# Substitutions in a minibinder against a Flavobacteriaceae tissue inhibitor of metalloproteinase

The target was a tissue inhibitor of metalloproteinase from Flavobacteriaceae.

Target sequence: MNKIFRLIILFGLVSNVSFSQTDKKFFVDDKEDYAFLADSDLKYSSRNQPNAEIDVFVKTSGNEFQYTLLISKITEHGFEKGNLLDGQYETYYQETCGCEVSEIDLVLYNNLKPLRHFISTSKEENKFKGINSSFVSGKYLYNILFLTFEKDFDNQTANYADIMNTLVINGKTTVDNYSEYEKAE

Starting binder: MKKKIKLSSEKKKKLISKFDAVVSELSPLLKDTPNPIKIIRLLTKILMAIQHGDDPETVKDLLKELSKLNEEIYKIVKSLVKEVVGDYFGLEED

Here is the predicted structure of the unmutated complex.
């Protein structure tokens, strides 16, 4: 179980897309736990494991990788809502992803109380940077990871914000506005 | 009746397709609307509430919020929801 995120984070898809579409569509979880709006040409796949349902969404432009969005629903995780920062979550995440974690922030005024942080990792010659949001909702620990080439990260944050601003989990938004993570409510 | 809607897989797919069409056809209108992000969030919430089978009152409340933000989008969305799930939510009048 500890190695699931390491495998998924390192698993990139940079092939086979000749043309991109500019239209948006809704992506709805097959178990109806979440939905979001994003570019219609995102390619979906799943990496389900015994205690984790991992949905992978990859954006390419032509043949070039743009970003990956991973939405993981983890069971039997041992965390409680509001306990991620006080618990062993940072250690758990670093051991699970095999990546570097930085700038950990807990958004206490949000009903989901997400723990947000950056990640950094490398595969072969490529360096990746991402933003992860974690929280407990119902029986699941959610990890929502947006991952892209390190060199593209600043240019891709608008796409991350657009997705997160539409993301609904169990009938609730994860944030009121992505830019408002940095403001008091 | 029942507090939850149990949609068939076909109706769930049809609903998603209808919502995709709304977003695609309303993009020009969203550019002229203040707070387009609030509208998109609300559309996502409405879609999820129906897919999950939430109480009819929850769906009606979300549609009422939509009508306060943009009445044209509200009428289109209300019509599409009524087409897929019928009158179950009591969406008879504008």
């Amino acid at each position: 179980m500890n190695k699931i995120f390491r495998l998924i984070i390192l698993f990139g898809l940079v092939s086979n897309v000749s043309f991109s579409q500019t239209d948006k569509k809704f992506f709805v979880d097959d178990k109806e736990d979440y939905a979001f709006l994003a570019d219609s040409d995102l390619k979906y796949s799943s990496r389900n494991q015994p205690n984790a349902e991992i949905d992978v969404f990859v954006k390419t432009s032509g043949n070039e990788f743009q970003y990956t969005l991973l939405i993981s629903k983890i069971t039997e995780h041992g965390f409680e809502k509001g306990n991620l920062l006080d618990g062993q979550y940072e250690t758990y995440y670093q051991e699970t992803c095999g990546c570097e974690v930085s700038e950990i922030d807990l958004v206490l005024y949000n009903n989901l109380k997400p723990l947000r942080h950056f990640i950094s990792t490398s595969k072969e010659e490529n360096k990746f940077k991402g933003i992860n949001s974690s929280f407990v909702s119902g029986k699941y620990l959610y990890n929502i990871l947006f991952l892209t080439f390190e060199k593209d990260f600043d240019n891709q944050t608008a796409n991350y914000a657009d997705i997160m601003n539409t993301l609904v989990i169990n009938g609730k938004t994860t944030v009121d506005n992505y830019s408002e993570y940095e403001k008091a409510e | 009746m029942k507090k939850k809607i149990k949609l068939s897989s076909e109706k769930k797919k049809k609903l998603i397709s209808k919502f995709d069409a709304v977003v695609s056809e309303l993009s020009p209108l969203l550019k002229d609307t203040p707070n387009p992000i609030k509208i998109i969030r609300l559309l996502t919430k409405i879609l999820m509430a129906i897919q999950h089978g939430d109480d009819p009152e929850t769906v009606k409340d979300l549609l009422k919020e939509l009508s306060k933000l943009n009445e044209e989008i509200y009428k289109i969305v209300k019509s599409l929801v009524k087409e897929v799930v019928g009158d179950y939510f009591g969406l008879e009048e504008d």

All structures and binding outcomes described here were computed, and none was measured.

## Trial 1: D20N/H52K

Asp20, on the binder's first helix, lay against target Lys25 and hydrogen-bonded to the backbone of Phe26. His52, on the second helix, only grazed target Glu32. Following D20N/H52K, the target was predicted to be bound better than by the starting design, and the variant became the parent.

Asn20 kept the aspartate's contacts, while Lys52 brushed target Glu32 and Asn170. Both substitutions made the binder more positive, which may suit a site bearing several acidic residues, but their contributions could not be separated.

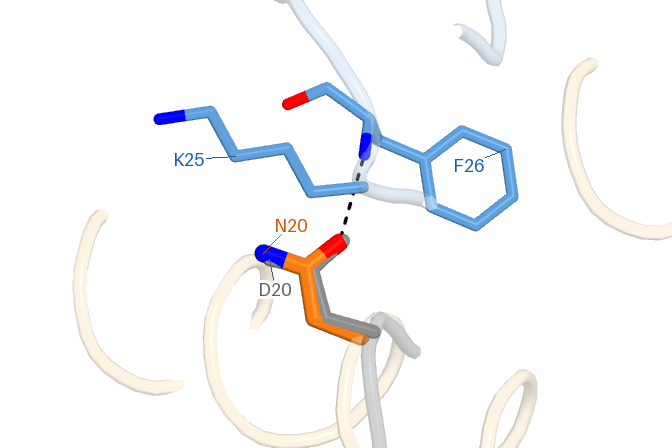
D20N beside target Lys25 and Phe26, with the old side chain in gray, the new one in orange and target residues in blue. In every panel, a dashed line is a polar contact in that particular model; the discussion ignores those that don't recur across predictions.

## Trial 2: I16K/R41K

Ile16, on the first helix, rested on target Val28. Arg41, on the second, hydrogen-bonded to the target backbone at Asn165, Val175 and Asp176 and to the Asn165 side chain, and it also touched Thr173. With I16K/R41K, modelled binding dropped, and the parent stayed.

Lys16 still reached Val28. Lys41 kept the backbone bonds to Val175 and Asp176 but no longer hydrogen-bonded to Asn165. A lysine amine cannot span as many acceptors as a guanidinium, which could explain the loss, though placing a charge beside Val28 may also have been costly.

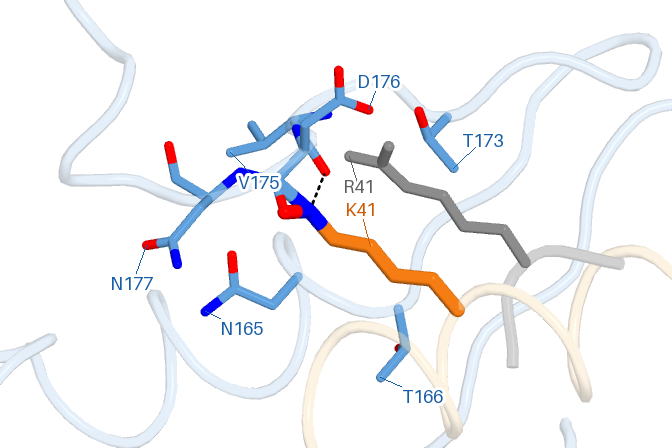
R41K among target Asn165, Thr173, Val175 and Asp176.

## Trial 3: S24K/T44V

Ser24, on the first helix, had no lasting contact with the target. Thr44, midway along the second, sat against target Phe26, Ala35 and Val168. Once S24K/T44V was in place, the binder was expected to hold the target more tightly, and both substitutions were carried forward.

Val44 had the same neighbours as the threonine, and Lys24 just reached target Asp23. Binder Leu43 gained a contact with Phe26 and Leu47 with Val28, while Val23 lost its contact with Phe26. Valine is nearly isosteric with threonine but has a methyl in place of the hydroxyl, a plausible advantage in such nonpolar surroundings. The new charge near Asp23 could have helped too.

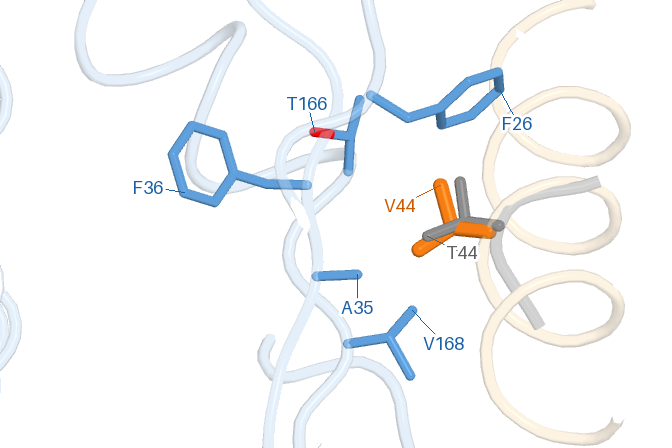
T44V with target Phe26, Ala35, Phe36, Thr166 and Val168.

## Trial 4: I40K

Ile40, on the second helix, touched the target's Phe19, Leu37 and Thr166. I40K was likely an improvement in predicted binding, and it joined the parent.

Lys40 stayed against Leu37 and Thr166 but left target Phe19. Elsewhere, binder Val23 regained Phe26 and Val44 picked up Phe36. Lysine's methylenes can cover a nonpolar surface while its amine stays solvated, and its flexibility may have let the neighbouring residues seat better. No new salt bridge appeared to account for the gain.

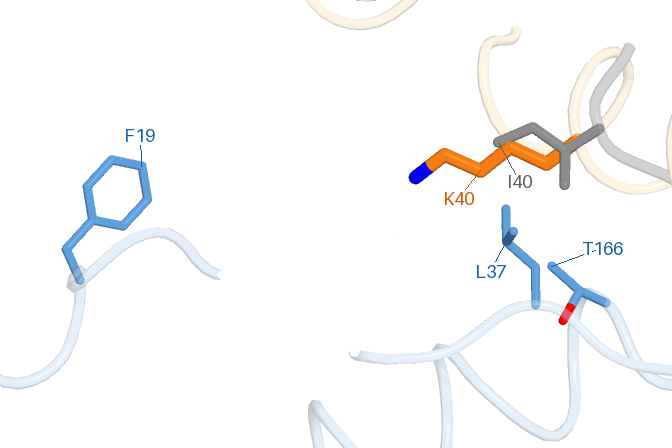
I40K with the target's Phe19, Leu37 and Thr166.

## Trial 5: V44W/L47Y

Val44 was now surrounded by target Phe26, Ala35, Phe36 and Val168, and Leu47, a turn further along, leaned on Phe26. Following V44W/L47Y, the target was predicted to be bound far worse than by the parent, which was retained.

The variant could not be placed reliably on the target, so there were no new contacts to interpret. Two large aromatic side chains probably overfilled the space between the helix and the target's strands, although either might have been enough.

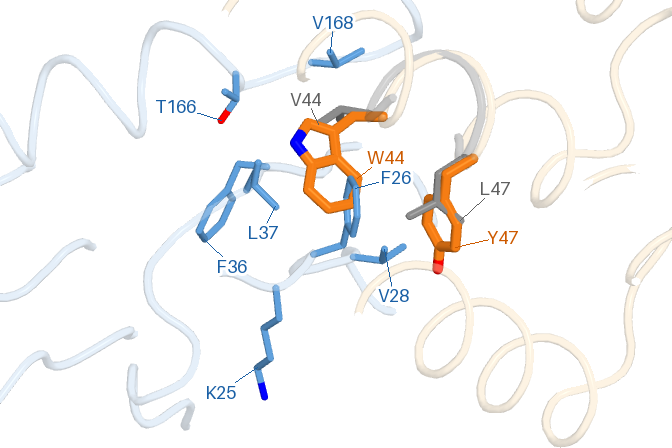
V44W/L47Y laid onto the parent's pose, near target Phe26, Val28, Phe36, Leu37 and Val168.

## Trial 6: N20T/L47N

Asn20 lay along target Lys25 and hydrogen-bonded to the Phe26 backbone, while Leu47 met Phe26 from the second helix. When N20T/L47N was tried, computed binding fell steeply, and neither substitution was kept.

Thr20 preserved the asparagine's contacts, and Asn47 still touched Phe26. Binder Gln51 and Lys52 came against Val28 and Glu32 respectively, but Val23 lost Leu37 and Lys40 lost Thr166. I suspect the polar amide at position 47, which would be costly to desolvate beside a phenyl ring, but a contribution from Thr20 could not be excluded.

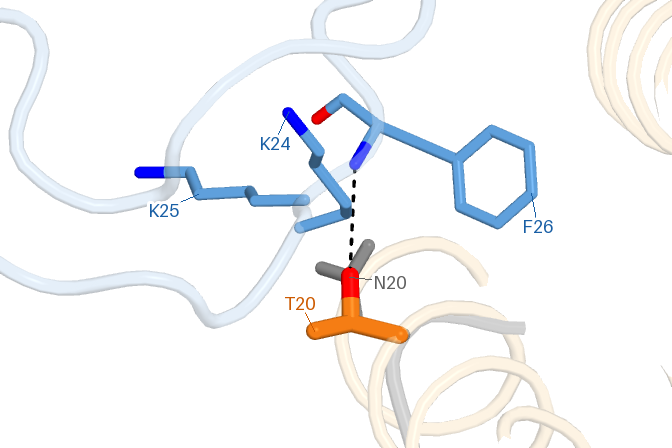
N20T beside target Lys24, Lys25 and Phe26.

## Trial 7: S67K

Ser67, on the binder's third helix, made no persistent contact with the target. Once it was replaced by lysine, the binder was predicted to bind about as before, and the parent was unchanged.

Lys67 did not engage the target either. Positive charge added away from the interface seemed to bring no benefit.

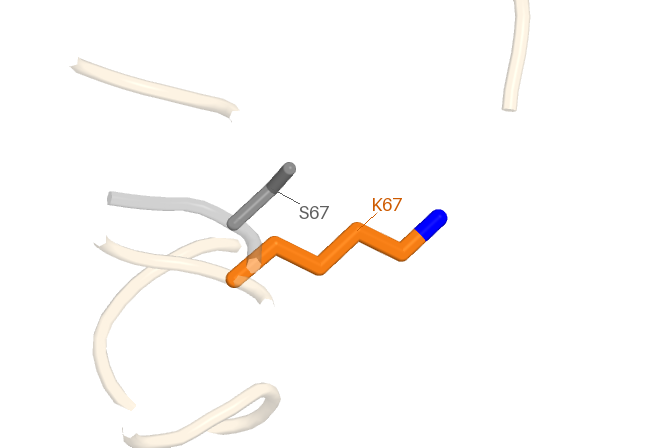
S67K, with no target residue close enough to be drawn.

## Trial 8: L47A

Leu47 was changed on its own here, at its contact with target Phe26. L47A was likely a large setback for modelled binding, and the leucine stayed.

Ala47 remained next to Phe26, but binder Leu43 lost its hold on that residue. New contacts formed between binder Val23 and target Lys24, Val44 and Leu37, and Gln51 and Glu32, evidently without compensating. A methyl probably leaves too much of Phe26 uncovered. This isolated the leucine's importance and made it more plausible that its replacement had hurt in trials 5 and 6.

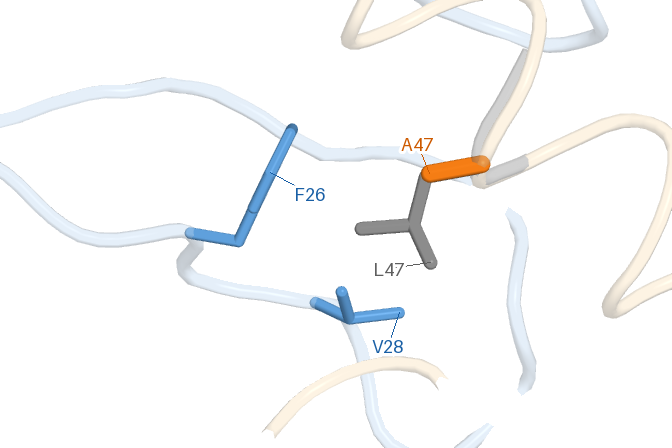
L47A with target Phe26 and Val28.

## Trial 9: V44A

Val44 bridged target Phe26, Ala35, Phe36 and Val168. Following V44A, the target was expected to be bound worse than by the parent, so the valine was kept.

Ala44 reached only Phe26, and binder Lys40 slipped off Thr166. Removing the two methyl groups presumably left a gap at the centre of the interface, where valine's compact, branched shape had fitted well.

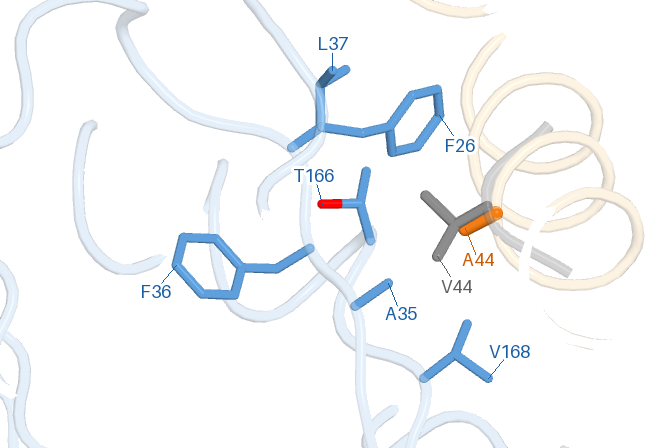
V44A among target Phe26, Ala35, Phe36, Leu37, Thr166 and Val168.

## Trial 10: I16V/N20W

Ile16 covered target Val28, and Asn20, one turn along, touched Lys25 and bonded to the Phe26 backbone. With I16V/N20W, predicted binding dropped sharply, and the variant was set aside.

No dependable binding geometry emerged. Valine shortens the reach toward Val28, but the indole is the more drastic change and could have crowded the strand that asparagine approached closely enough to hydrogen-bond. Neither was tested alone.

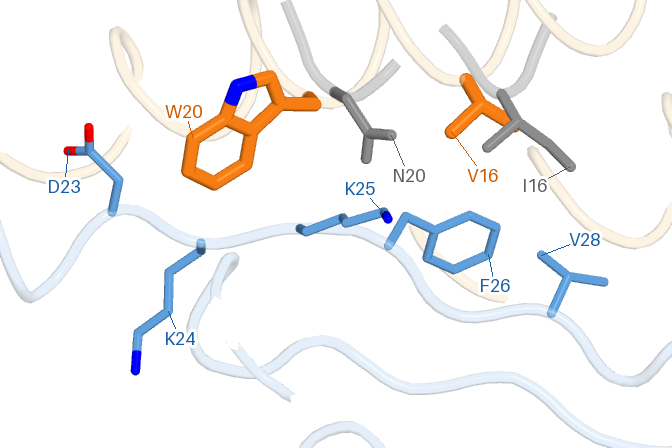
I16V/N20W with target Asp23, Lys24, Lys25, Phe26 and Val28.

## Trial 11: V23T/L47Y

Binder Val23, on the first helix, nestled against target Phe26 and Leu37, and Leu47 also bore on Phe26. Once V23T/L47Y was introduced, the binder was computed to hold the target much more loosely, and the parent stood.

Thr23 left both hydrophobic partners and touched target Lys24 instead. Tyr47 spread over Phe26, Val28 and Ala35, binder Ile16 reached Phe26, and Gln51 hydrogen-bonded to Glu32. However, Leu43 lost Phe26 and Lys40 lost Thr166. The added contacts may reflect a helix displaced by the larger ring, and the hydroxyl at position 23 may also have disrupted the nonpolar cluster.

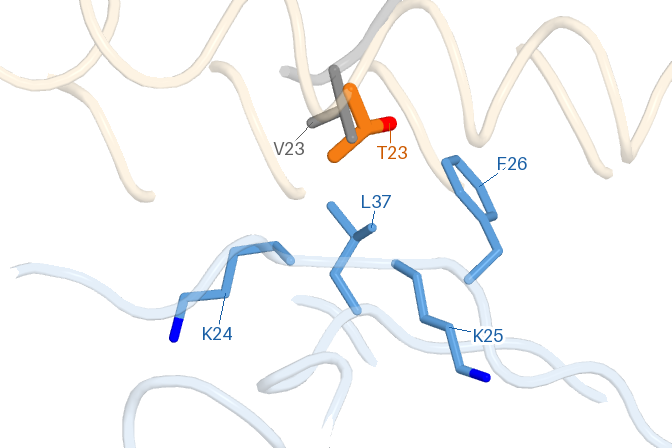
V23T with target Lys24, Lys25, Phe26 and Leu37.

## Trial 12: E93D

Glu93, in the binder's C-terminal tail, had no regular partner on the target. E93D was likely a wash for predicted binding and was not carried forward.

Asp93 likewise had no partner. Shortening a side chain outside the interface while keeping its charge would be expected to matter little.

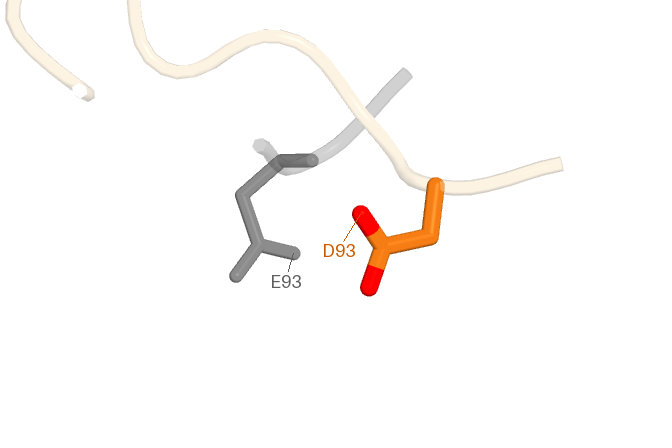
E93D, with the parent laid onto the variant's pose and no target residue near enough to be drawn.

## Trial 13: M48L/Q51L

Met48, late in the second helix, lay against target Glu32, Tyr34 and Ala35, while Gln51 only skimmed Glu32. Following M48L/Q51L, the target was predicted to be bound better, and this variant became the parent.

Leu48 kept the methionine's partners and added Val168. Leu51 settled against Val28 and Glu32, and binder Lys52 also came into firmer contact with Glu32. Together the leucines probably extended the hydrophobic face of the helix over the two target valines, though the gain could not be assigned to either one.

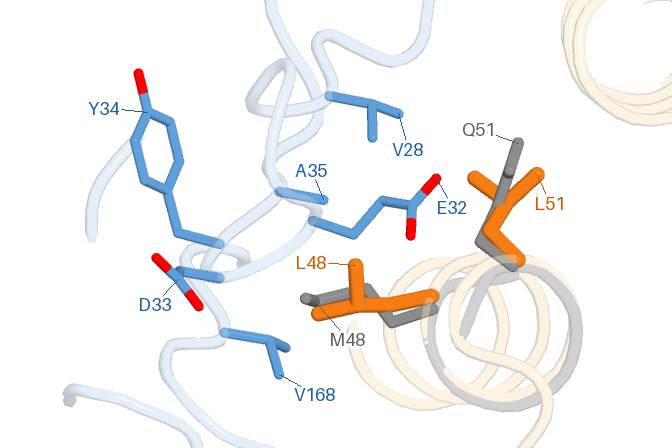
M48L/Q51L with target Val28, Glu32, Asp33, Tyr34, Ala35 and Val168.

## Trial 14: F19L

The binder's Phe19, on the first helix, touched target Phe26. When F19L was tried, modelled binding held steady, and the parent kept its phenylalanine.

Leu19 maintained the contact, and binder Val44 additionally reached Leu37. Hydrophobic bulk appeared sufficient here, with no evident need for an aromatic ring.

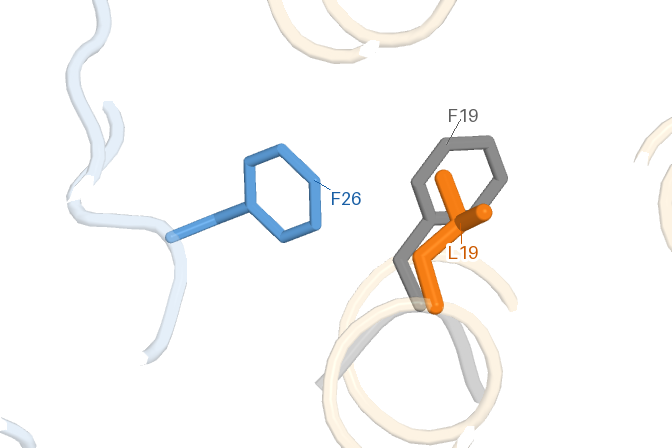
F19L beside target Phe26.

## Trial 15: V44F/L51A

Val44 filled the space among target Phe26, Ala35, Phe36 and Val168, and Leu51 covered Val28 and Glu32. Once V44F/L51A was made, the binder was predicted to bind far more loosely, and both substitutions were discarded.

The model found no convincing placement for the binder. As in trial 5, an aromatic at position 44 may simply have been too large, but the alanine also removed most of the side chain that had reached Val28, so the cause remained ambiguous.

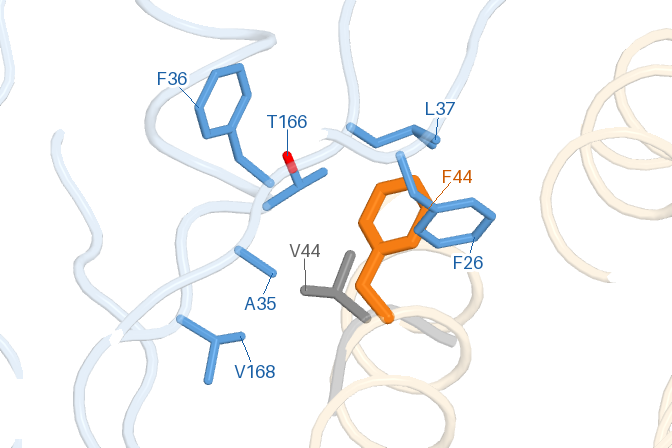
V44F laid onto the parent's pose, among target Phe26, Ala35, Phe36, Leu37, Thr166 and Val168.

## The best design

The best design came from trial 13 and carried D20N/S24K/I40K/T44V/M48L/Q51L/H52K. It was predicted to bind far better than the starting design, with a confidently modelled interface.

Final binder: MKKKIKLSSEKKKKLISKFNAVVKELSPLLKDTPNPIKIKRLLVKILLAILKGDDPETVKDLLKELSKLNEEIYKIVKSLVKEVVGDYFGLEED

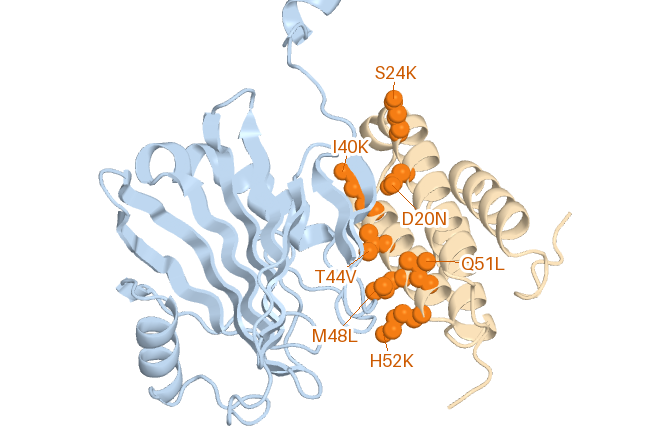
The whole final complex, with the target in pale blue, the binder in pale orange and the side chains that differ from the start as orange spheres.

## What this target wants from a binder

The predictions favored a closely fitted hydrophobic face around target Phe26, supplied by binder Phe19, Val23, Leu43, Val44 and Leu47. The evidence was clearest for valine at 44 and leucine at 47, where alanine alone weakened predicted binding, severely so at 47. Position 19 accepted leucine as readily as phenylalanine. Leucines at 48 and 51 were favored as a pair, extending the face toward target Val168 and toward Val28, which binder Ile16 also covered.

Around that core, the favored design used polar and positive side chains. Binder Asn20 hydrogen-bonded to the Phe26 backbone and Arg41 to Asn165, while Lys12 and Lys24 formed salt bridges with target Glu32 and Asp23 respectively. Lys52 also lay against Glu32. Lysine was preferred to isoleucine at 40, alongside target Leu37 and Thr166.

The predictions argued against shrinking positions 44 and 47. They also disfavored aromatics at 20, 44 or 47, polar residues at 23 or 47, and lysines at 16 and 41, although these were seen only in paired substitutions. The changes at positions 67 and 93, away from the target, offered no predicted gain.